Side-chain changes in a minibinder against a DksA/TraR zinc finger protein

A lone phenylalanine, the only aromatic residue in the site, stood out among the aliphatic and polar side chains of a largely helical surface. That surface belonged to the target, a DksA/TraR C4-type zinc finger domain-containing protein from Spirochaetota, and the binder was a helical protein of 75 residues. All complexes were modeled, and every binding outcome was a prediction drawn from them rather than a measurement.

Target sequence: MDKKLLHQKEENIKNLIEQLRQTNEFLQKETGVIAPSVSLGRVTRMEAIGEKAINEHALSLNIQRINRLENALKRIEQGTYGLCIRCAKEIPEGRLEQVPEALLCVCCAEKKR

Starting binder sequence: SKEERKIAKEALKIVKHMSSKNIAYLYQAKKRLKEMLKEAKKKGASKRLIKFLEAMILVVDTLISIAIEEEAEDQ

Here is the predicted structure of the unmutated complex.
Amino acid sequence: MDKKLLHQKEENIKNLIEQLRQTNEFLQKETGVIAPSVSLGRVTRMEAIGEKAINEHALSLNIQRINRLENALKRIEQGTYGLCIRCAKEIPEGRLEQVPEALLCVCCAEKKR
Amino acid sequence: SKEERKIAKEALKIVKHMSSKNIAYLYQAKKRLKEMLKEAKKKGASKRLIKFLEAMILVVDTLISIAIEEEAEDQ
Repeated sequence: MDKKLLHQKEENIKNLIEQLRQTNEFLQKETGVIAPSVSLGRVTRMEAIGEKAINEHALSLNIQRINRLENALKRIEQGTYGLCIRCAKEIPEGRLEQVPEALLCVCCAEKKR
Repeated sequence: SKEERKIAKEALKIVKHMSSKNIAYLYQAKKRLKEMLKEAKKKGASKRLIKFLEAMILVVDTLISIAIEEEAEDQ
């Protein structure tokens, strides 16, 4: 993979990690999706509970993604980024554009081994 | 305001129904949330609503990322 392209992907990954961290800080402060406030009116007890559960799930998902993105940065430093960890073939560029943290090519992901 | 509360509730409904791993629904949800964000910014919506919509979009992106990995695994 071209050195200029790798640098661009590294910067994009770093920016995405920062966005995910800032989003989690926002969600933690709000203790849910949107807490009741003067400008938003009342939220029913059922809606408030559902919003908190959605927020906590979102926090967990974002943390898991941050961990995978940090692993991708390590692979860029090690020179293995973009290579399938199972077969060492190149991961398709389209897949890396959508999921920069991807570790498997399409074939190995389908085999589940 | 009443309008901002309505927008926030609509976004919440979109995210609430995204327990599905159907990637087409996730992309549709992202598109709708992005449209809502663009309109809110154009209308000068509160900073809190803007941040809320941005957070919901990023949650959908995370779900899309997971769905892409799982869809390739299943196929």

In the starting model, the binder's third helix supplied most of the interface, running from target Phe26 past Leu61 to Val99, while its first helix lay against target Glu51 and Ile54. Each trial was made from, and compared with, the best design so far, called the parent. All changes were to the binder.

Trial 1 made the change Leu63→Lys in the third helix, where the leucine had rested against target Leu61. The predicted stability of the complex was about the same, and the parent was kept. The lysine still touched Leu61 and added a hydrogen bond to target His57. Its long hydrocarbon stem probably stood in for the leucine.

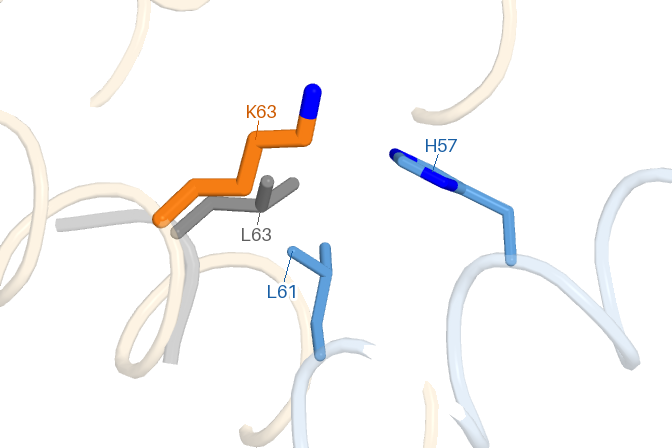
Leu63→Lys beside target His57 and Leu61, with the old side chain in gray, the new one in orange and target residues in blue. The close-ups each come from a single predicted structure, whose polar contacts are dashed; the text counts only contacts that most of the models share.

Trial 2 tested Ala72→Val in the binder's C-terminal loop, where the alanine had formed a backbone-to-backbone hydrogen bond with target Glu110. No clear effect on stability was predicted, so the change was dropped. The valine lay against target Ala109 and Glu110, but the backbone bond disappeared, as did the salt bridge from binder Glu69 to target Arg95. Nonpolar gains may have balanced polar losses.

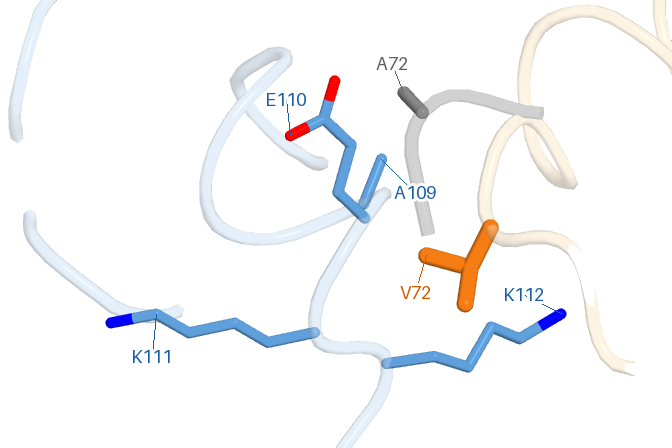
Ala72→Val near target Ala109 and Glu110, with the old binder superimposed on the new pose.

In trial 3, Lys9→Tyr replaced a first-helix residue that had only grazed target Glu47. The complex was predicted to be about as stable as before, and the parent stayed. The ring reached target Ile34 and Glu47, and binder Leu12 and Ala72 gained contacts, while binder Ala55 left target Phe26 and Glu69 left target Val99. Contact appeared to have been redistributed without net benefit.

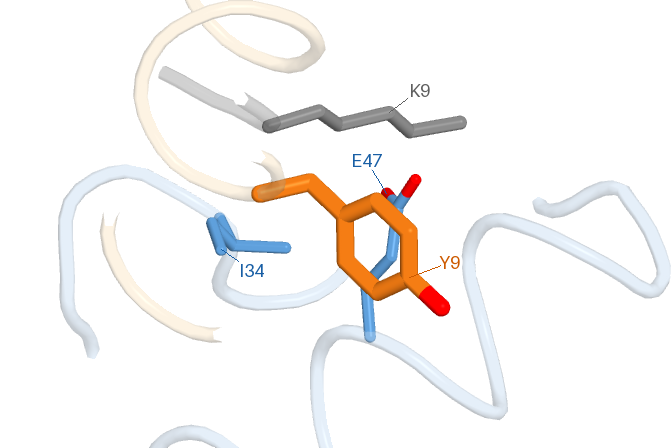
Lys9→Tyr with target Ile34 and Glu47.

Trial 4 reversed a charge with Glu69→Arg. This third-helix glutamate had paired with target Arg95 and touched Val99 and Ala102. The reversal was predicted neither to stabilize nor to destabilize the complex, and was not retained. The pose shifted, leaving the new arginine near the like charge of target Arg68. The contacts did not explain why this was tolerated, but the original salt bridge seemed dispensable.

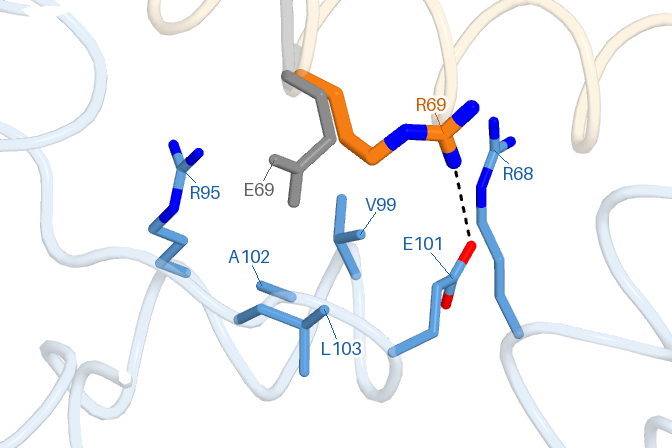
Glu69→Arg among target Arg68, Arg95, Val99 and Ala102.

Trial 5 introduced Lys16→Val in the first helix, where the lysine had leaned on target Ile54. Predicted stability hardly moved, and the parent was kept. The valine preserved that contact, and binder Arg48 picked up target Val33. Either a lysine stem or a short branched side chain could apparently cover the isoleucine.

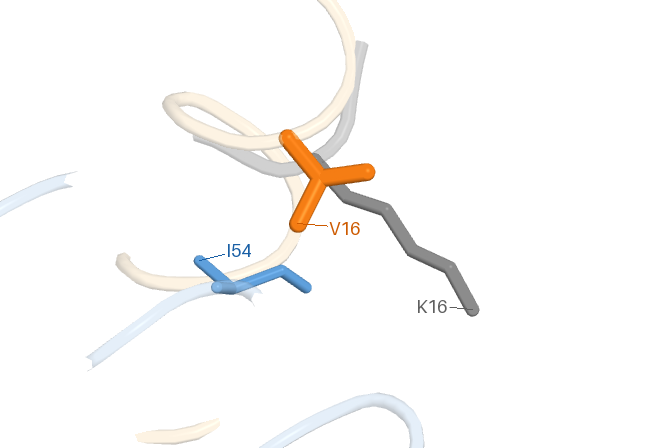
Lys16→Val next to target Ile54.

Trial 6 examined Glu71→His at the end of the third helix, where the glutamate had no consistent partner on the target. The change was predicted to stabilize the complex, and this design became the parent. The histidine formed a hydrogen bond with target Arg113, and the pose shifted. Binder Ala8 now met target Ile49, and Leu12 met target Gly50 and Ile54, although binder Ala55, Thr62 and Glu69 each gave up an interaction. The gain may have owed as much to the resettled first helix as to the new bond.

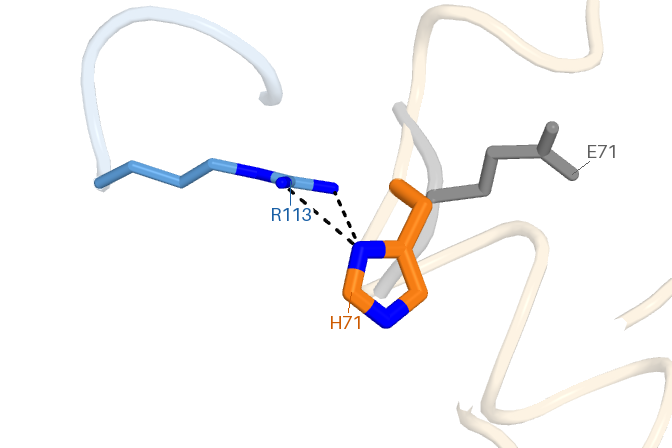
Glu71→His with target Arg113.

Trial 7 combined Arg48→Lys/Ser65→Asp/Glu69→Tyr along the third helix. Arg48 had lain against target Phe26 and Ile49, formed a salt bridge with Glu30 and donated a hydrogen bond to the backbone of Glu47. Ser65 had touched target Val99, and Glu69 had only brushed the region around it. Together the changes were predicted to destabilize the complex severely, and they were discarded. No reliable pose emerged, so new contacts could not be assigned. Lysine may have been unable to reproduce arginine's several interactions, or aspartate may have been ill suited beside a valine, but no single change could be blamed.

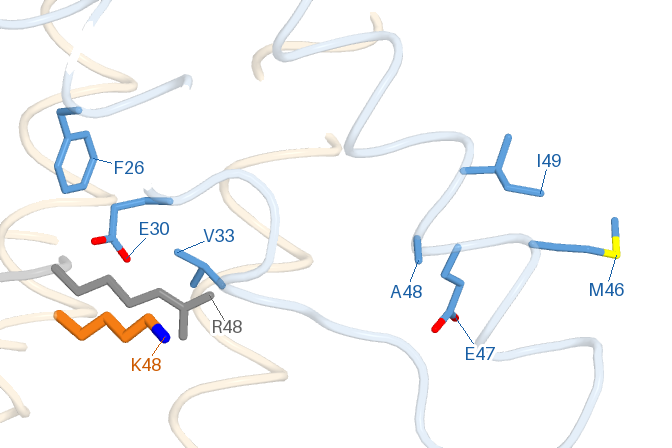
Arg48→Lys, one of the changes in this trial, near target Phe26, Glu30, Glu47 and Ile49.

Trial 8 enlarged a third-helix ring with Phe52→Trp. The phenylalanine had sat against target Phe26, Ile49 and Gly50. A large stabilization of the complex was predicted, and the tryptophan was carried forward. It kept all those partners and added a hydrogen bond to target Asn55. In the first helix, binder Val15 replaced Leu12 against target Ile54, and Ala8 left target Ile49. The indole probably suited this spot because it offered both a broad nonpolar face and an NH donor, which phenylalanine lacks.

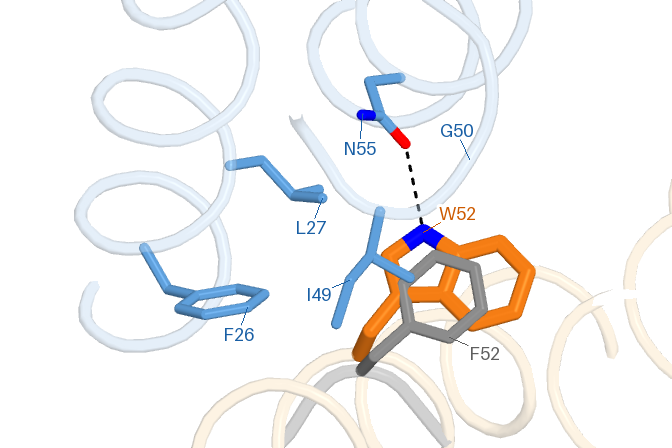
Phe52→Trp among target Phe26, Ile49, Gly50 and Asn55.

Trial 9 brought together Leu49→Ala/Ile66→Met/Glu73→Leu. Binder Leu49 had marginal contact with target Ile49, Ile66 had skimmed target Leu61 and Arg68, and Glu73, in the terminal loop, had no steady partner. The set left predicted stability essentially unchanged and was not adopted. Each replacement was as loosely engaged as the residue before it, which suggested that these positions contributed little. Elsewhere, binder Lys16 lost target Glu51 and Ile54, while Glu4 and Leu12 gained contacts.

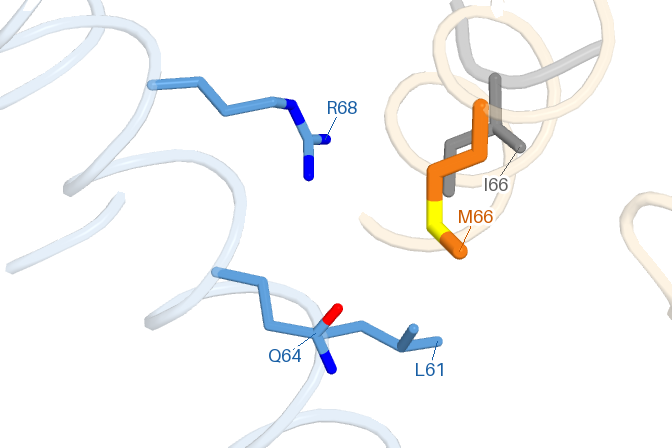
Ile66→Met, one of the changes in this trial, near target Leu61, Gln64 and Arg68.

In trial 10, Ser65→Tyr was made alone, at the serine that lay against target Val99. It was predicted to destabilize the complex, and the serine was kept. The tyrosine touched target Arg68 as well as Val99, but binder Glu69 lost its hydrogen bond to the backbone of target Leu103. The bulky ring may have prevented this stretch of helix from seating closely.

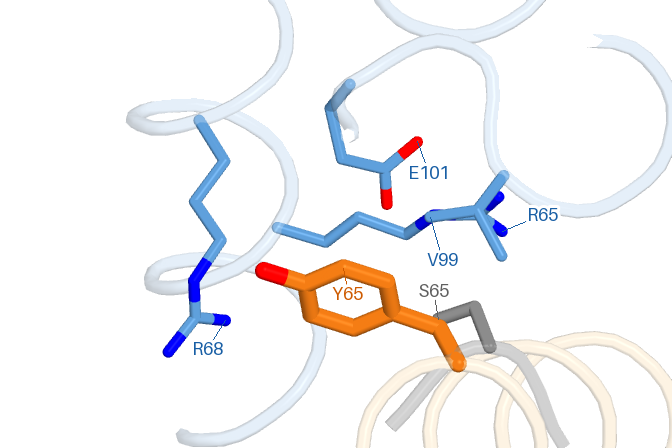
Ser65→Tyr among target Arg65, Arg68, Val99 and Glu101.

Trial 11 shortened an unengaged loop residue with Glu73→Asp. The prediction showed no appreciable difference in stability, and the parent stood. The aspartate came only fleetingly near target Glu110, probably too loosely for their like charges to matter.

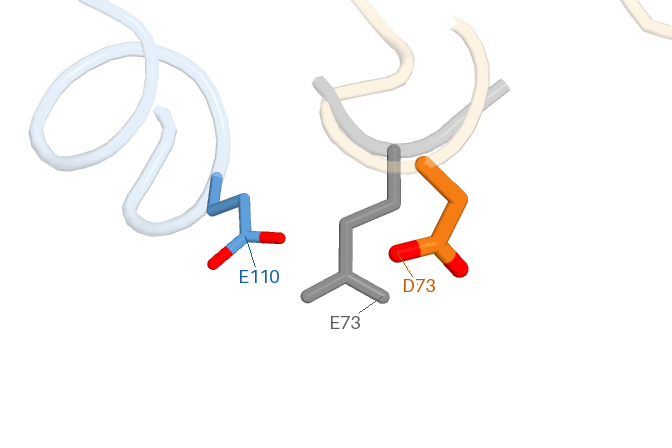
Glu73→Asp near target Glu110.

Trial 12 tested Ala55→Ile/Ser65→Val/Glu73→Lys. In the parent, Ala55 touched target Leu27, Ser65 touched Val99, and Glu73 was free. Destabilization of the complex was predicted, and none of the changes was retained. The isoleucine spread across target Thr23, Phe26 and Leu27, the valine stayed on Val99, and the lysine found no partner. However, binder Leu58 lost target Thr23, and Ile68 lost target Gln98 and Val99. Branched side chains on the contact face may have pushed their neighbors away, although their separate effects were not resolved.

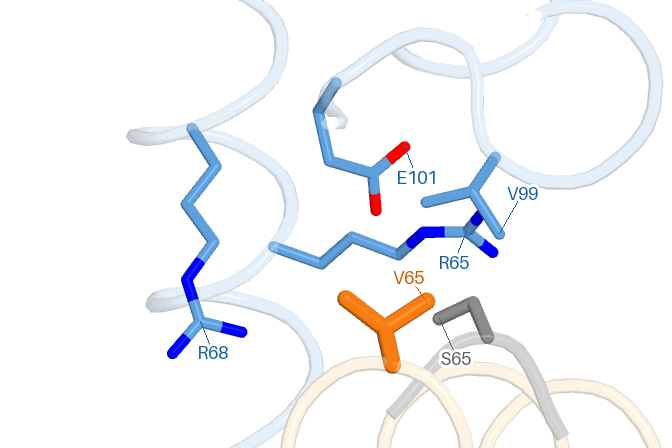
Ser65→Val, one of the changes in this trial, among target Arg65, Arg68, Val99 and Glu101.

Trial 13 removed the charge from the same free loop position with Glu73→Thr. The complex was predicted to be neither more nor less stable, and the parent was kept. The threonine also lacked a steady contact, consistent with a position outside the working interface. Binder Leu58 slipped off target Leu20 at no evident cost.

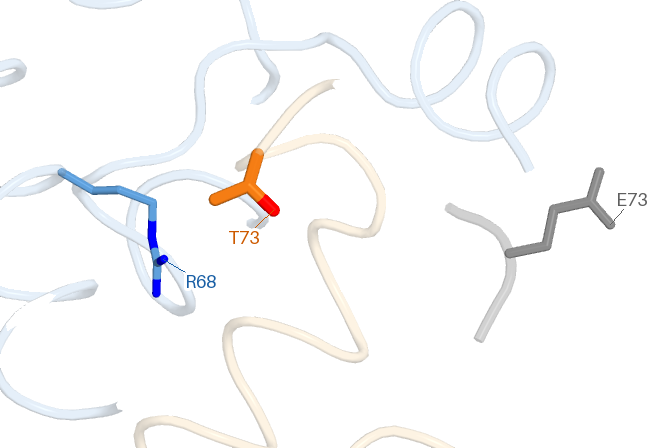
Glu73→Thr with target Arg68, the old binder being superimposed on the new pose.

Trial 14 placed Val59→Trp in the middle of the third helix, where the valine had touched target Ala58. Predicted stability stayed level with that of the parent, which was retained. The indole extended over target Ile54, His57, Ala58 and Leu61, and binder Thr62 regained a hydrogen bond to target Asn62. There was evidently room for a large ring, but the contacts did not explain why it brought no benefit.

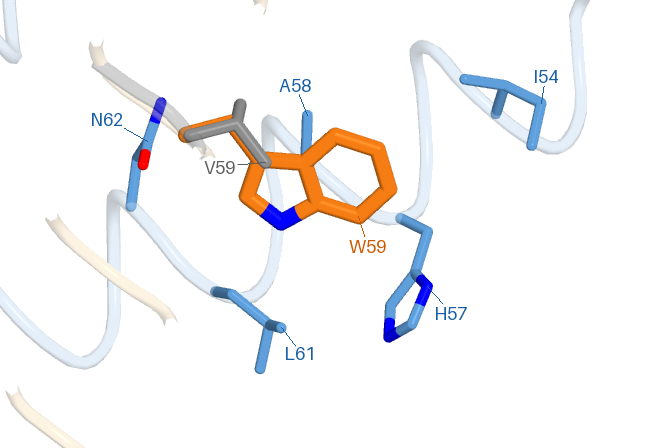
Val59→Trp with target Ile54, His57, Ala58, Leu61 and Asn62.

Trial 15 made the change Trp52→Tyr, replacing the ring that contacted target Phe26, Ile49 and Gly50 and bonded to Asn55. This was predicted to destabilize the complex, so tryptophan remained. The tyrosine lay on Phe26 and Leu27 but lost the other partners. Binder Val15, Lys16 and Arg48 also lost interactions, although Thr62 bonded to target Asn62. Neither phenylalanine nor tyrosine had engaged Asn55, suggesting that the size of the indole and the placement of its donor mattered beyond aromatic character alone.

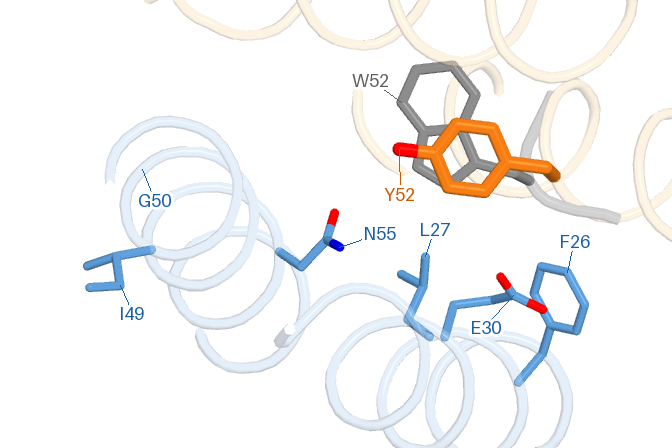
Trp52→Tyr among target Phe26, Leu27, Ile49, Gly50 and Asn55.

Trial 16 combined Ala8→Arg/Ser65→Ala/Ala72→Gly. Ala8, in the first helix, had no regular target contact, Ser65 lay on target Val99, and Ala72 rested against target Val106, Ala109 and Glu110. The combination was predicted to stabilize the complex, and all three changes were kept. Arg8 formed a salt bridge with target Glu51, while binder Lys16 lost both Glu51 and Ile54, and Arg48 left target Ile49. Ala65 held the Val99 contact, and Gly72 only brushed the target. A better-placed partner for Glu51, or a small nonpolar residue against Val99, could have helped, but no change was tested alone.

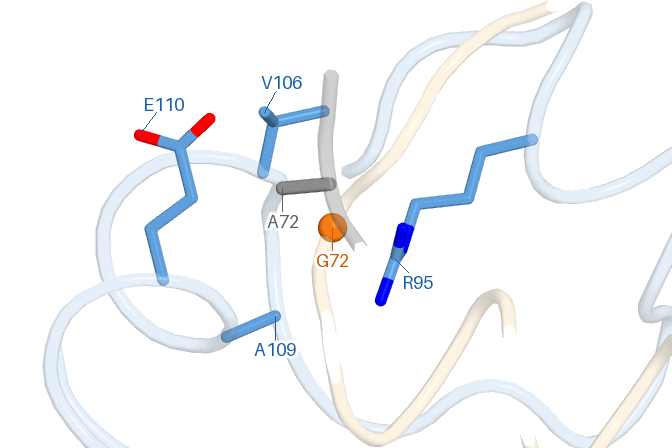
Ala72→Gly, one of the changes in this trial, near target Arg95, Val106, Ala109 and Glu110.

The design from trial 16 was the best overall. It carried Ala8→Arg/Phe52→Trp/Ser65→Ala/Glu71→His/Ala72→Gly and was predicted to form a far more stable complex than the starting binder, with a confidently modeled interface.

Final binder sequence: SKEERKIRKEALKIVKHMSSKNIAYLYQAKKRLKEMLKEAKKKGASKRLIKWLEAMILVVDTLIAIAIEEHGEDQ

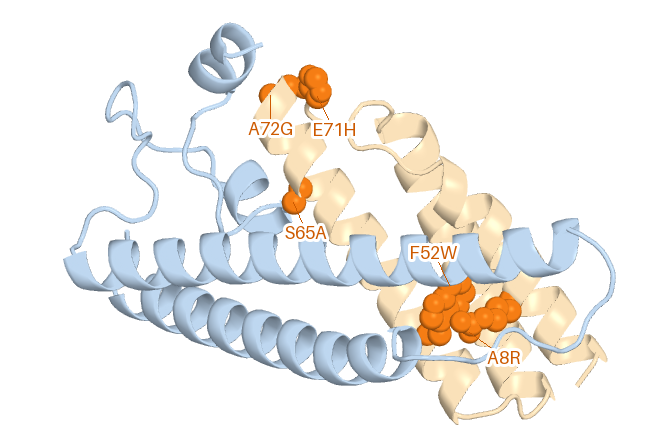
The whole final complex, with the target in pale blue, the binder in pale orange and side chains that differ from the start as orange spheres.

Overall, the predictions favored a binder whose third helix carried the interface, with tryptophan at position 52 covering target Phe26 and bonding to Asn55. Nearby, binder Arg48 paired with target Glu30. Aliphatic side chains at binder positions 55, 58, 59, 63 and 68 met target Leu27, Thr23, Ala58, Leu61 and Val99, respectively, though position 59 tolerated tryptophan and position 63 lysine. Position 65, facing target Val99, did best with a small residue. On the first helix, the favored design set Arg5, Arg8 and Lys9 against target Glu47 and Glu51, and Val15 against Ile54. Histidine was preferred to glutamate at position 71, although its bond to target Arg113 was not among the final contacts.

The predictions argued against smaller rings at position 52 and a bulky one at position 65. Less certainly, because these changes came in groups, they disfavored branched residues at positions 55 and 65, and the replacement of Arg48 alongside changes at 65 and 69. Varying position 73 offered no predicted gain, and neither did simply covering more of the target with a larger side chain at position 9, 59 or 72.